Designing a minibinder for the frog protein ZBTB8A.1-A

The target is zinc finger and BTB domain-containing protein 8A.1-A from Xenopus laevis, possibly just one domain of it.

Target sequence: MGMEFSSHHIRLLQQLDEQRQKDLFCDCHIIVEGQMFKAHRNVLFASSGYFKMLLSQSCRDMGEPITATFDVFSADTFTAILDFVYSGKLPLSGQNVIEVMSAARYLQMTDVIGVCKMFIKSSLDINEKDRDGFFSLSDKDAGSNGSGLEHHHHHH

Starting binder, 92 residues: MKKYAKEGKKLGLKYAKKVEATGKLDPSQKKAIKIFKKADKSNVDEAIKVLRKEEKKLEKELKKAGIPDELVYRLLYVVEFHLDVLEIIKNS

Folding the sequences together gives this model.
């Protein structure tokens, strides 16, 4: 028997996201389509198998930010990925799900891949569109959170 | 579902073209790309089986050749994404 503060994980991520937005302690720079994103190595390491591998090779270079450049997805797609990393909410739509899934495959983010596949499968069920969308990293695996519901799917 | 299969196939072919532009393809890369290009719902189960086999062969050959891990990962990513697209085609 123990006491848990159910919002602790959400609050911690919100503080880390605020630090990211203010460029506090950001020691990793990511360039996509000429746009620079700043983030925390520890957060990226924990969230992505690609960054885990990359940052393990660079762990001794502590004096300068690690820089990574990506040309396999758009800046908008990386924005969504990075926002997910810092919030657990993934904004999916019929317009972005394939590129988001491709980026997640490249970055080895298996939870994100799974969410994208669930979104694609559920696109046939117009009456249940409200159940797709954001998935919180601080909850159970994808699908337990209703806060990322997509309002419409185009199904051809 | 057909929409996503079409979009996935288009993006997968774009990645295949980038790999082919490097000029030197491992036999497993060539076979995996060829199978992906010809894949449709009628042959997708066999295409998946072949791609998984070729992915394992490709990983072995790239590491044996001393290819840097980052490049190995980038080449395996293409085959893995092709497998993701084949799953979408299968369910379309």
């Amino acid at each position: 028997m123990g006491m848990e503060f159910s919002s602790h994980h959400i609050r911690l991520l919100q503080q880390l996201d605020e630090q990211r937005q203010k460029d506090l302690f950001c020691d990793c720079h990511i360039i996509v389509e000429g746009q620079m994103f700043k983030a925390h190595r520890n957060v990226l390491f924990a969230s992505s198998g690609y960054f885990k591998m990359l940052l393990s090779q660079s762990c001794r270079d502590m004096g300068e930010p690690i820089t990574a450049t990506f040309d396999v997805f758009s800046a908008d797609t990386f924005t969504a990925i990075l926002d997910f990393v810092y919030s657990g909410k993934l904004p999916l739509s019929g317009q972005n799900v394939i590129e988001v899934m491709s980026a997640a495959r490249y970055l080895q983010m298996t939870d994100v891949i799974g969410v994208c596949k669930m979104f694609i499968k559920s696109s046939l069920d117009i009456n249940e569109k409200d159940r797709d969308g954001f998935f919180s990293l601080s909850d159970k695996d994808a699908g337990s959170n209703g806060s990322g519901l997509e309002h419409h799917h185009h199904h051809h | 579902m057909k929409k996503y299969a079409k979009e996935g196939k288009k993006l997968g072919l774009k990645y295949a073209k980038k790999v082919e532009a490097t000029g030197k393809l491992d036999p497993s890369q060539k076979k995996a790309i060829k199978i992906f290009k010809k894949a449709d719902k009628s042959n997708v189960d066999e295409a998946i089986k072949v791609l998984r086999k070729e992915e394992k062969k490709l990983e072995k050959e790239l590491k044996k050749a001393g290819i840097p891990d980052e490049l190995v990962y980038r080449l395996l990513y293409v085959v893995e994404f092709h497998l993701d697209v084949l799953e979408i085609i299968k369910n379309s």

The site is mostly helical, taking in the target's Tyr50 to Gln57, Val97 to Tyr106 and Lys117 to Leu124, with loop residues such as Asp71, Val72 and Gly94. The binder meets it with helices 1 and 4. All structures and effects on binding here are computed, not measured. Each round mutates the best design so far, called the parent.

Round 1. Weaker or stronger: the binder with E80H and F81I? Result: much weaker, by prediction. In helix 4, Glu80 forms a salt bridge with the target's Arg105, which histidine only grazes. Ile81 still lies against the target's Ser102, as phenylalanine does, but the binder's Tyr15 and Tyr73 each lose a hydrogen bond. Either mutation could be responsible.

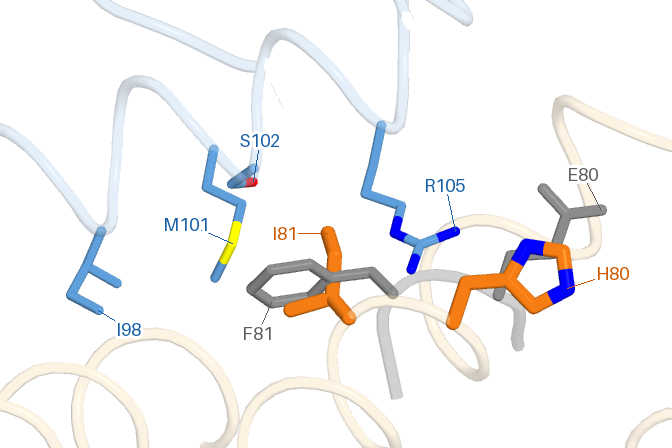
E80H and F81I near the target's Ser102 and Arg105, with old side chains gray, new ones orange and target residues blue. Here and below, any dashes link polar atoms that lie close in one sampled model; the discussion ignores those that don't recur across predictions.

Round 2. Does the Y4F, K18Y variant bind more tightly or more loosely than the parent? Result: more loosely, in the model. In helix 1, Phe4 keeps tyrosine's packing, including the target's Val97, Ile98 and Ile120, while Tyr18 loses lysine's faint contact with the target's Asp71. The binder shifts, and its Tyr73 loses contact with the target's Arg105 backbone and Tyr106.

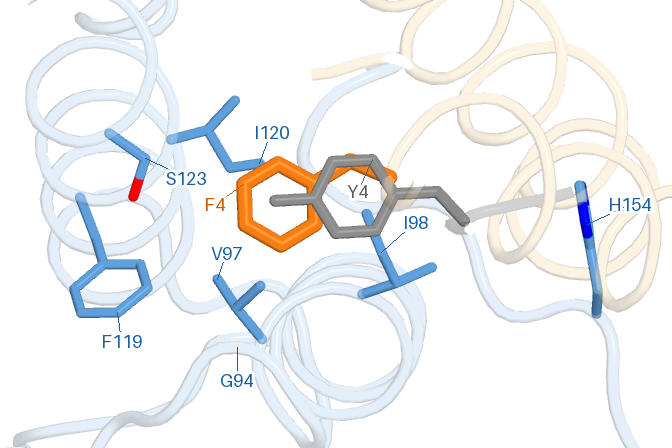
Y4F with the target's Val97, Ile98, Ile120 and Ser123.

Round 3. Are K3Y and F81G worth making? Result: probably not; a large fall in binding is predicted. Lys3 only brushes the target's Gly94 and Gln95, while Phe81 rests on its Ser102. The variant cannot be placed reliably. Glycine removes a packing side chain and tends to destabilize helices, which may be the cause.

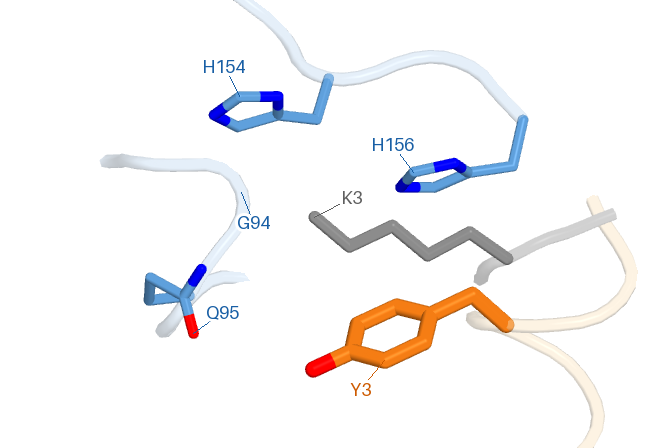
K3Y, laid onto the earlier pose, near the target's Gly94 and Gln95.

Round 4. Should we expect E7M and R74L to leave binding intact, or change it? Result: change it for the better, by prediction. Met7 packs against the target's Gln95 and Ile98, plausibly suiting that isoleucine better than charged glutamate. Leu74 gives up arginine's salt bridge to the target's Asp71, but the binder's Lys18 takes it over. The binder's Glu80 also loses its salt bridge. Both mutations carry forward.

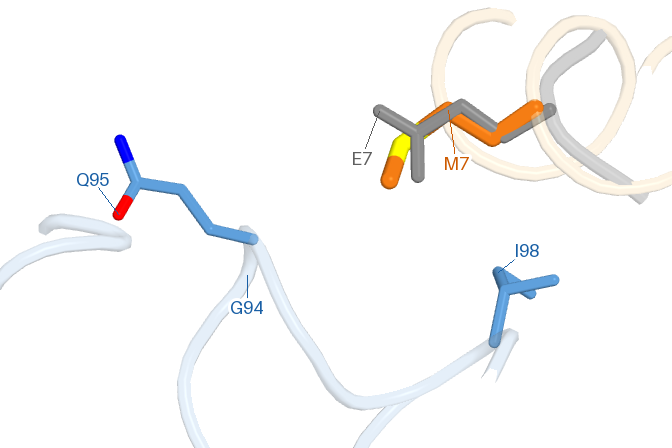
E7M beside the target's Gly94, Gln95 and Ile98.

Round 5. Do Y4Q and Y77E weaken or strengthen binding? Result: the model has them weakening it greatly. In the parent, Tyr4 covers the target's hydrophobic patch around Ile98, and Tyr77 lies against its Arg105 and Tyr106. With both rings replaced by smaller polar groups, no dependable pose emerges, probably because too much packing is gone.

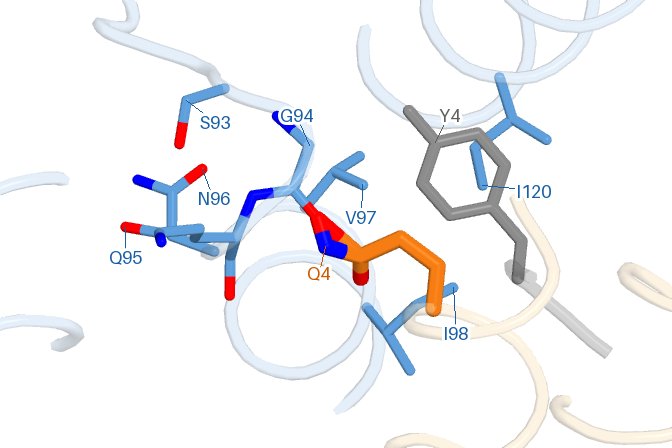
Y4Q with the target's Gly94, Val97, Ile98 and Ile120.

Round 6. Is the hold tighter or looser with L11D and K18G? Result: far looser, as computed. Leu11 packs against the target's Glu99, and Lys18 pairs with its Asp71. The variant has no trustworthy pose. Aspartate may repel Glu99, while glycine cannot form a salt bridge and may loosen helix 1.

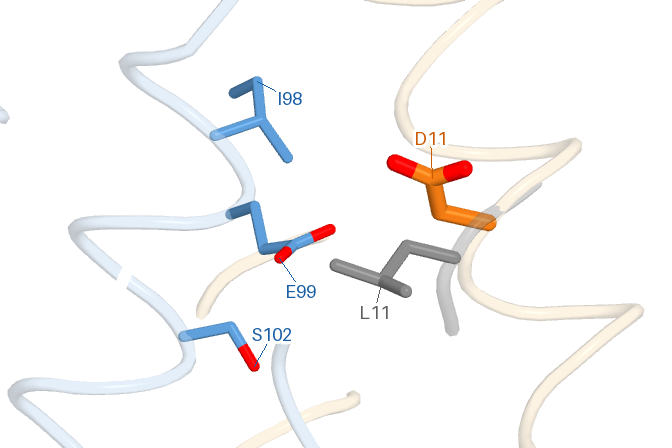
L11D, laid onto the earlier pose, near the target's Ile98, Glu99 and Ser102.

Round 7. Is it worth trying Y15H, L25A and P68E? Result: probably yes; a gain is predicted. His15 only skims the target's Val72 and Ser102, where tyrosine makes hydrogen bonds, and position 25 has no lasting contact either way. Glu68 loses proline's packing on the target's Met53 and Gln57, but neighboring Ile67 settles onto the target's Tyr50 and Met53. That new hydrophobic contact may outweigh the losses. All three carry forward.

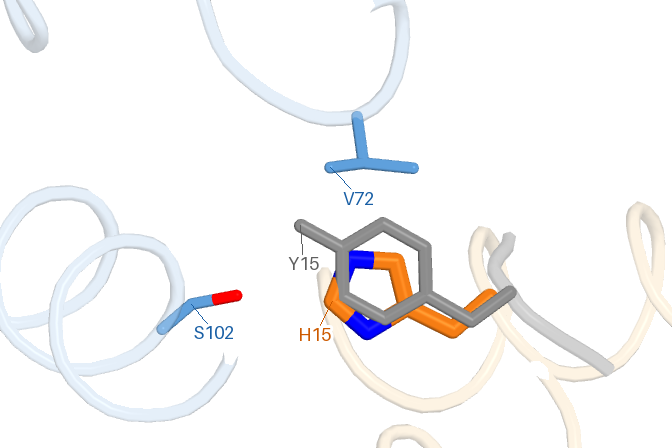
Y15H beside the target's Val72 and Ser102.

Round 8. Do M7K and S92N alter binding? Result: predicted binding stays about the same. Lys7 keeps methionine's contact with the target's Ile98 and hydrogen-bonds to its Gly94 backbone, so a long carbon chain may suffice here. Asn92 grazes the target's Leu124, where serine has no steady partner. The parent stays.

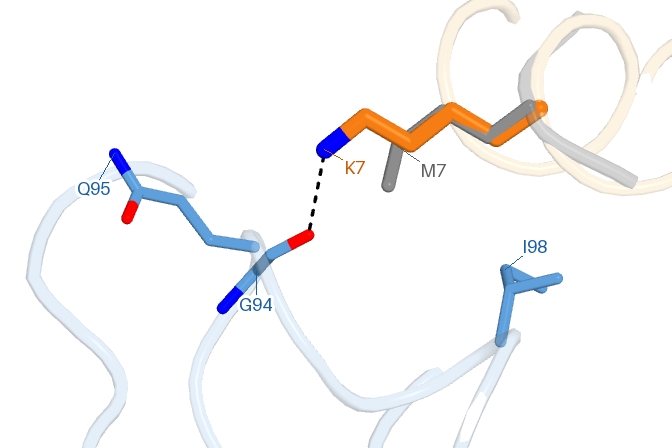
M7K beside the target's Gly94, Gln95 and Ile98.

Round 9. Stronger or weaker with E80Q and D84F? Result: much weaker, in the model. Gln80 loses glutamate's contact with the target's Arg105. Phe84 trades aspartate's salt bridges to the target's Arg105 and Lys117 for packing on Ile98, Met101 and Arg105, and the binder shifts. Added packing apparently cannot replace the two negative charges.

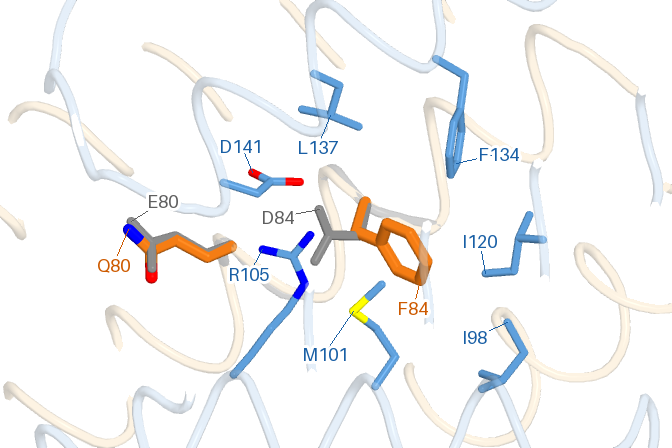
D84F and E80Q, with the old binder laid onto the new pose, near the target's Ile98, Met101 and Arg105.

Round 10. How tightly does the L11S, K18R, Y77A variant bind compared with the parent? Result: far more loosely, by prediction, with no credible pose. Arginine keeps the charge that Lys18 offers the target's Asp71. The likelier trouble is shrinking Leu11, which packs on the target's Ile98, and Tyr77, which packs on its Arg105 and Tyr106.

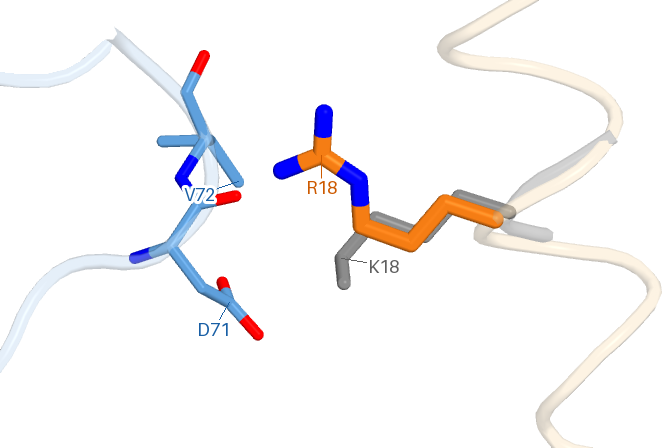
K18R, laid onto the earlier pose, near the target's Asp71 and Val72.

Round 11. Are D84K and I88L worthwhile? Result: probably not; computed binding drops sharply, and the pose is uncertain. Ile88 only lightly touches the target's Ile98, Met101 and Ile120, and leucine is similar. Replacing Asp84 with lysine, however, turns attraction to the target's Arg105 and Lys117 into likely repulsion.

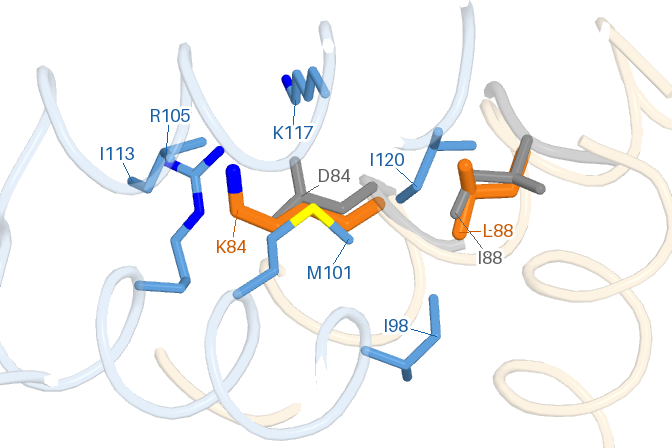
D84K and I88L, laid onto the earlier pose, near the target's Met101, Arg105, Lys117 and Ile120.

Round 12. Will K2N and Y77F preserve binding, or change it? Result: change it, with an improvement predicted. Unlike lysine, Asn2 packs on the target's Leu124, which the binder's Tyr4 now reaches too. Phe77 loses tyrosine's hydrogen bond to the target's Ser102 but keeps its packing on Arg105 and Tyr106, suggesting that the ring matters more than the hydroxyl. Both carry forward.

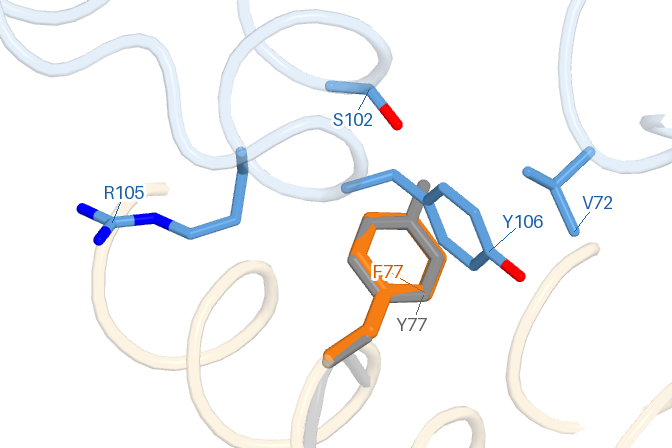
Y77F with the target's Ser102, Arg105 and Tyr106.

Round 13. Weaker or stronger with F81Y and E87W? Result: neither, by prediction. Tyr81 rests on the target's Ser102 as phenylalanine does. Trp87 exchanges glutamate's salt bridge with the target's Lys117 for packing against it, perhaps an even trade. The parent stays.

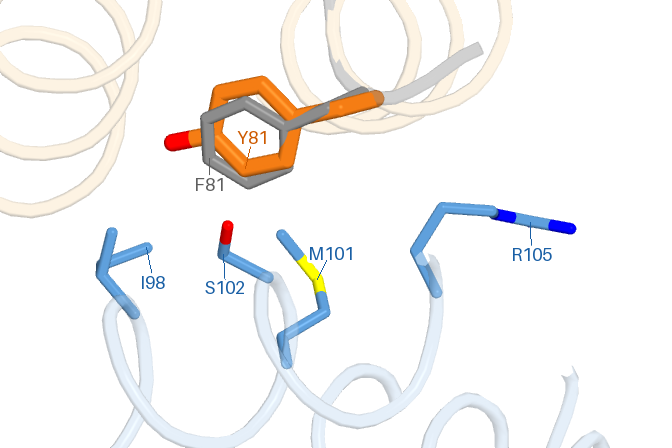
F81Y with the target's Met101, Ser102 and Arg105.

Round 14. Does the F81M, E87W variant bind more tightly or more loosely? Result: about as well as the parent, in the model. Met81 preserves the packing on the target's Ser102, so an aromatic ring seems optional there. Trp87 again forfeits the salt bridge, lying against the target's Lys117 and Ile120. Neither mutation is kept.

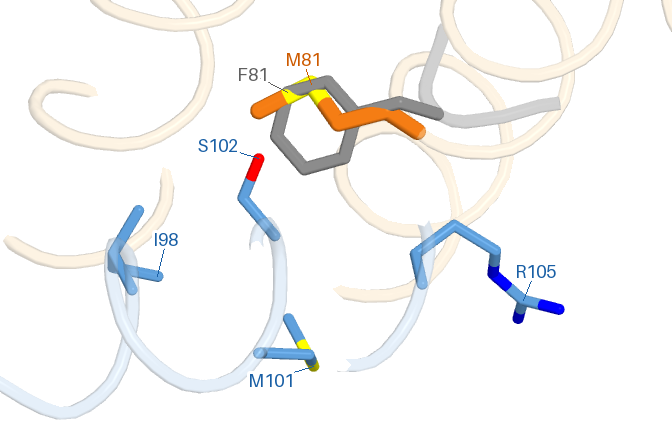
F81M with the target's Met101, Ser102 and Arg105.

Round 15. Are K3R and I67F worth adopting? Result: not for binding; little change is expected. Arg3 turns lysine's faint touch on the target's Gly94 into a backbone hydrogen bond. Phe67 extends isoleucine's packing from the target's Tyr50 and Met53 to Leu54 and Gln57, but the binder's Glu68 loses its hydrogen bond to Gln57, possibly offsetting this. The parent stays.

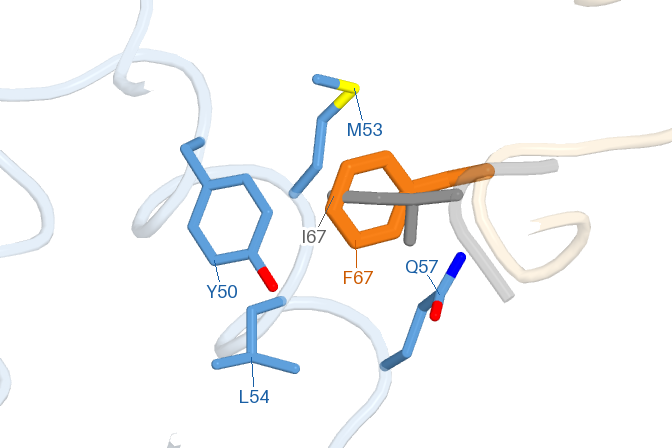
I67F with the target's Tyr50, Met53, Leu54 and Gln57.

The best design comes from round 12 and carries K2N, E7M, Y15H, L25A, P68E, R74L and Y77F. It is predicted to bind far better than the start, with a confidently modelled interface.

Final binder: MNKYAKMGKKLGLKHAKKVEATGKADPSQKKAIKIFKKADKSNVDEAIKVLRKEEKKLEKELKKAGIEDELVYLLLFVVEFHLDVLEIIKNS

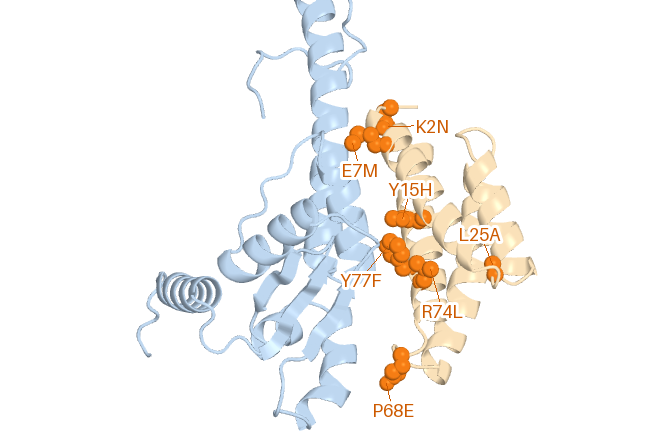
The final complex, with the target pale blue, the binder pale orange and side chains that differ from the start as orange spheres.

What does this target want? Because the mutations come in groups, each position's role is an inference. The predictions favor hydrophobic cover around the target's Ile98, supplied by the binder's Tyr4, Leu11 and a long side chain at 7. They favor aromatic rings at binder positions 73 and 77 against the target's Tyr106, and a hydrophobic residue at 67 against its Tyr50 and Met53. Phenylalanine, tyrosine or methionine suits binder position 81, over the target's Ser102.

The favored charges are the binder's Asp84 facing the target's Arg105 and Lys117, Glu80 beside that same arginine, and Lys18 facing the target's Asp71. The predictions argue against reversing or removing these charges, putting glycine in the contacting helices, or placing small or polar residues at binder positions 4, 11 and 77.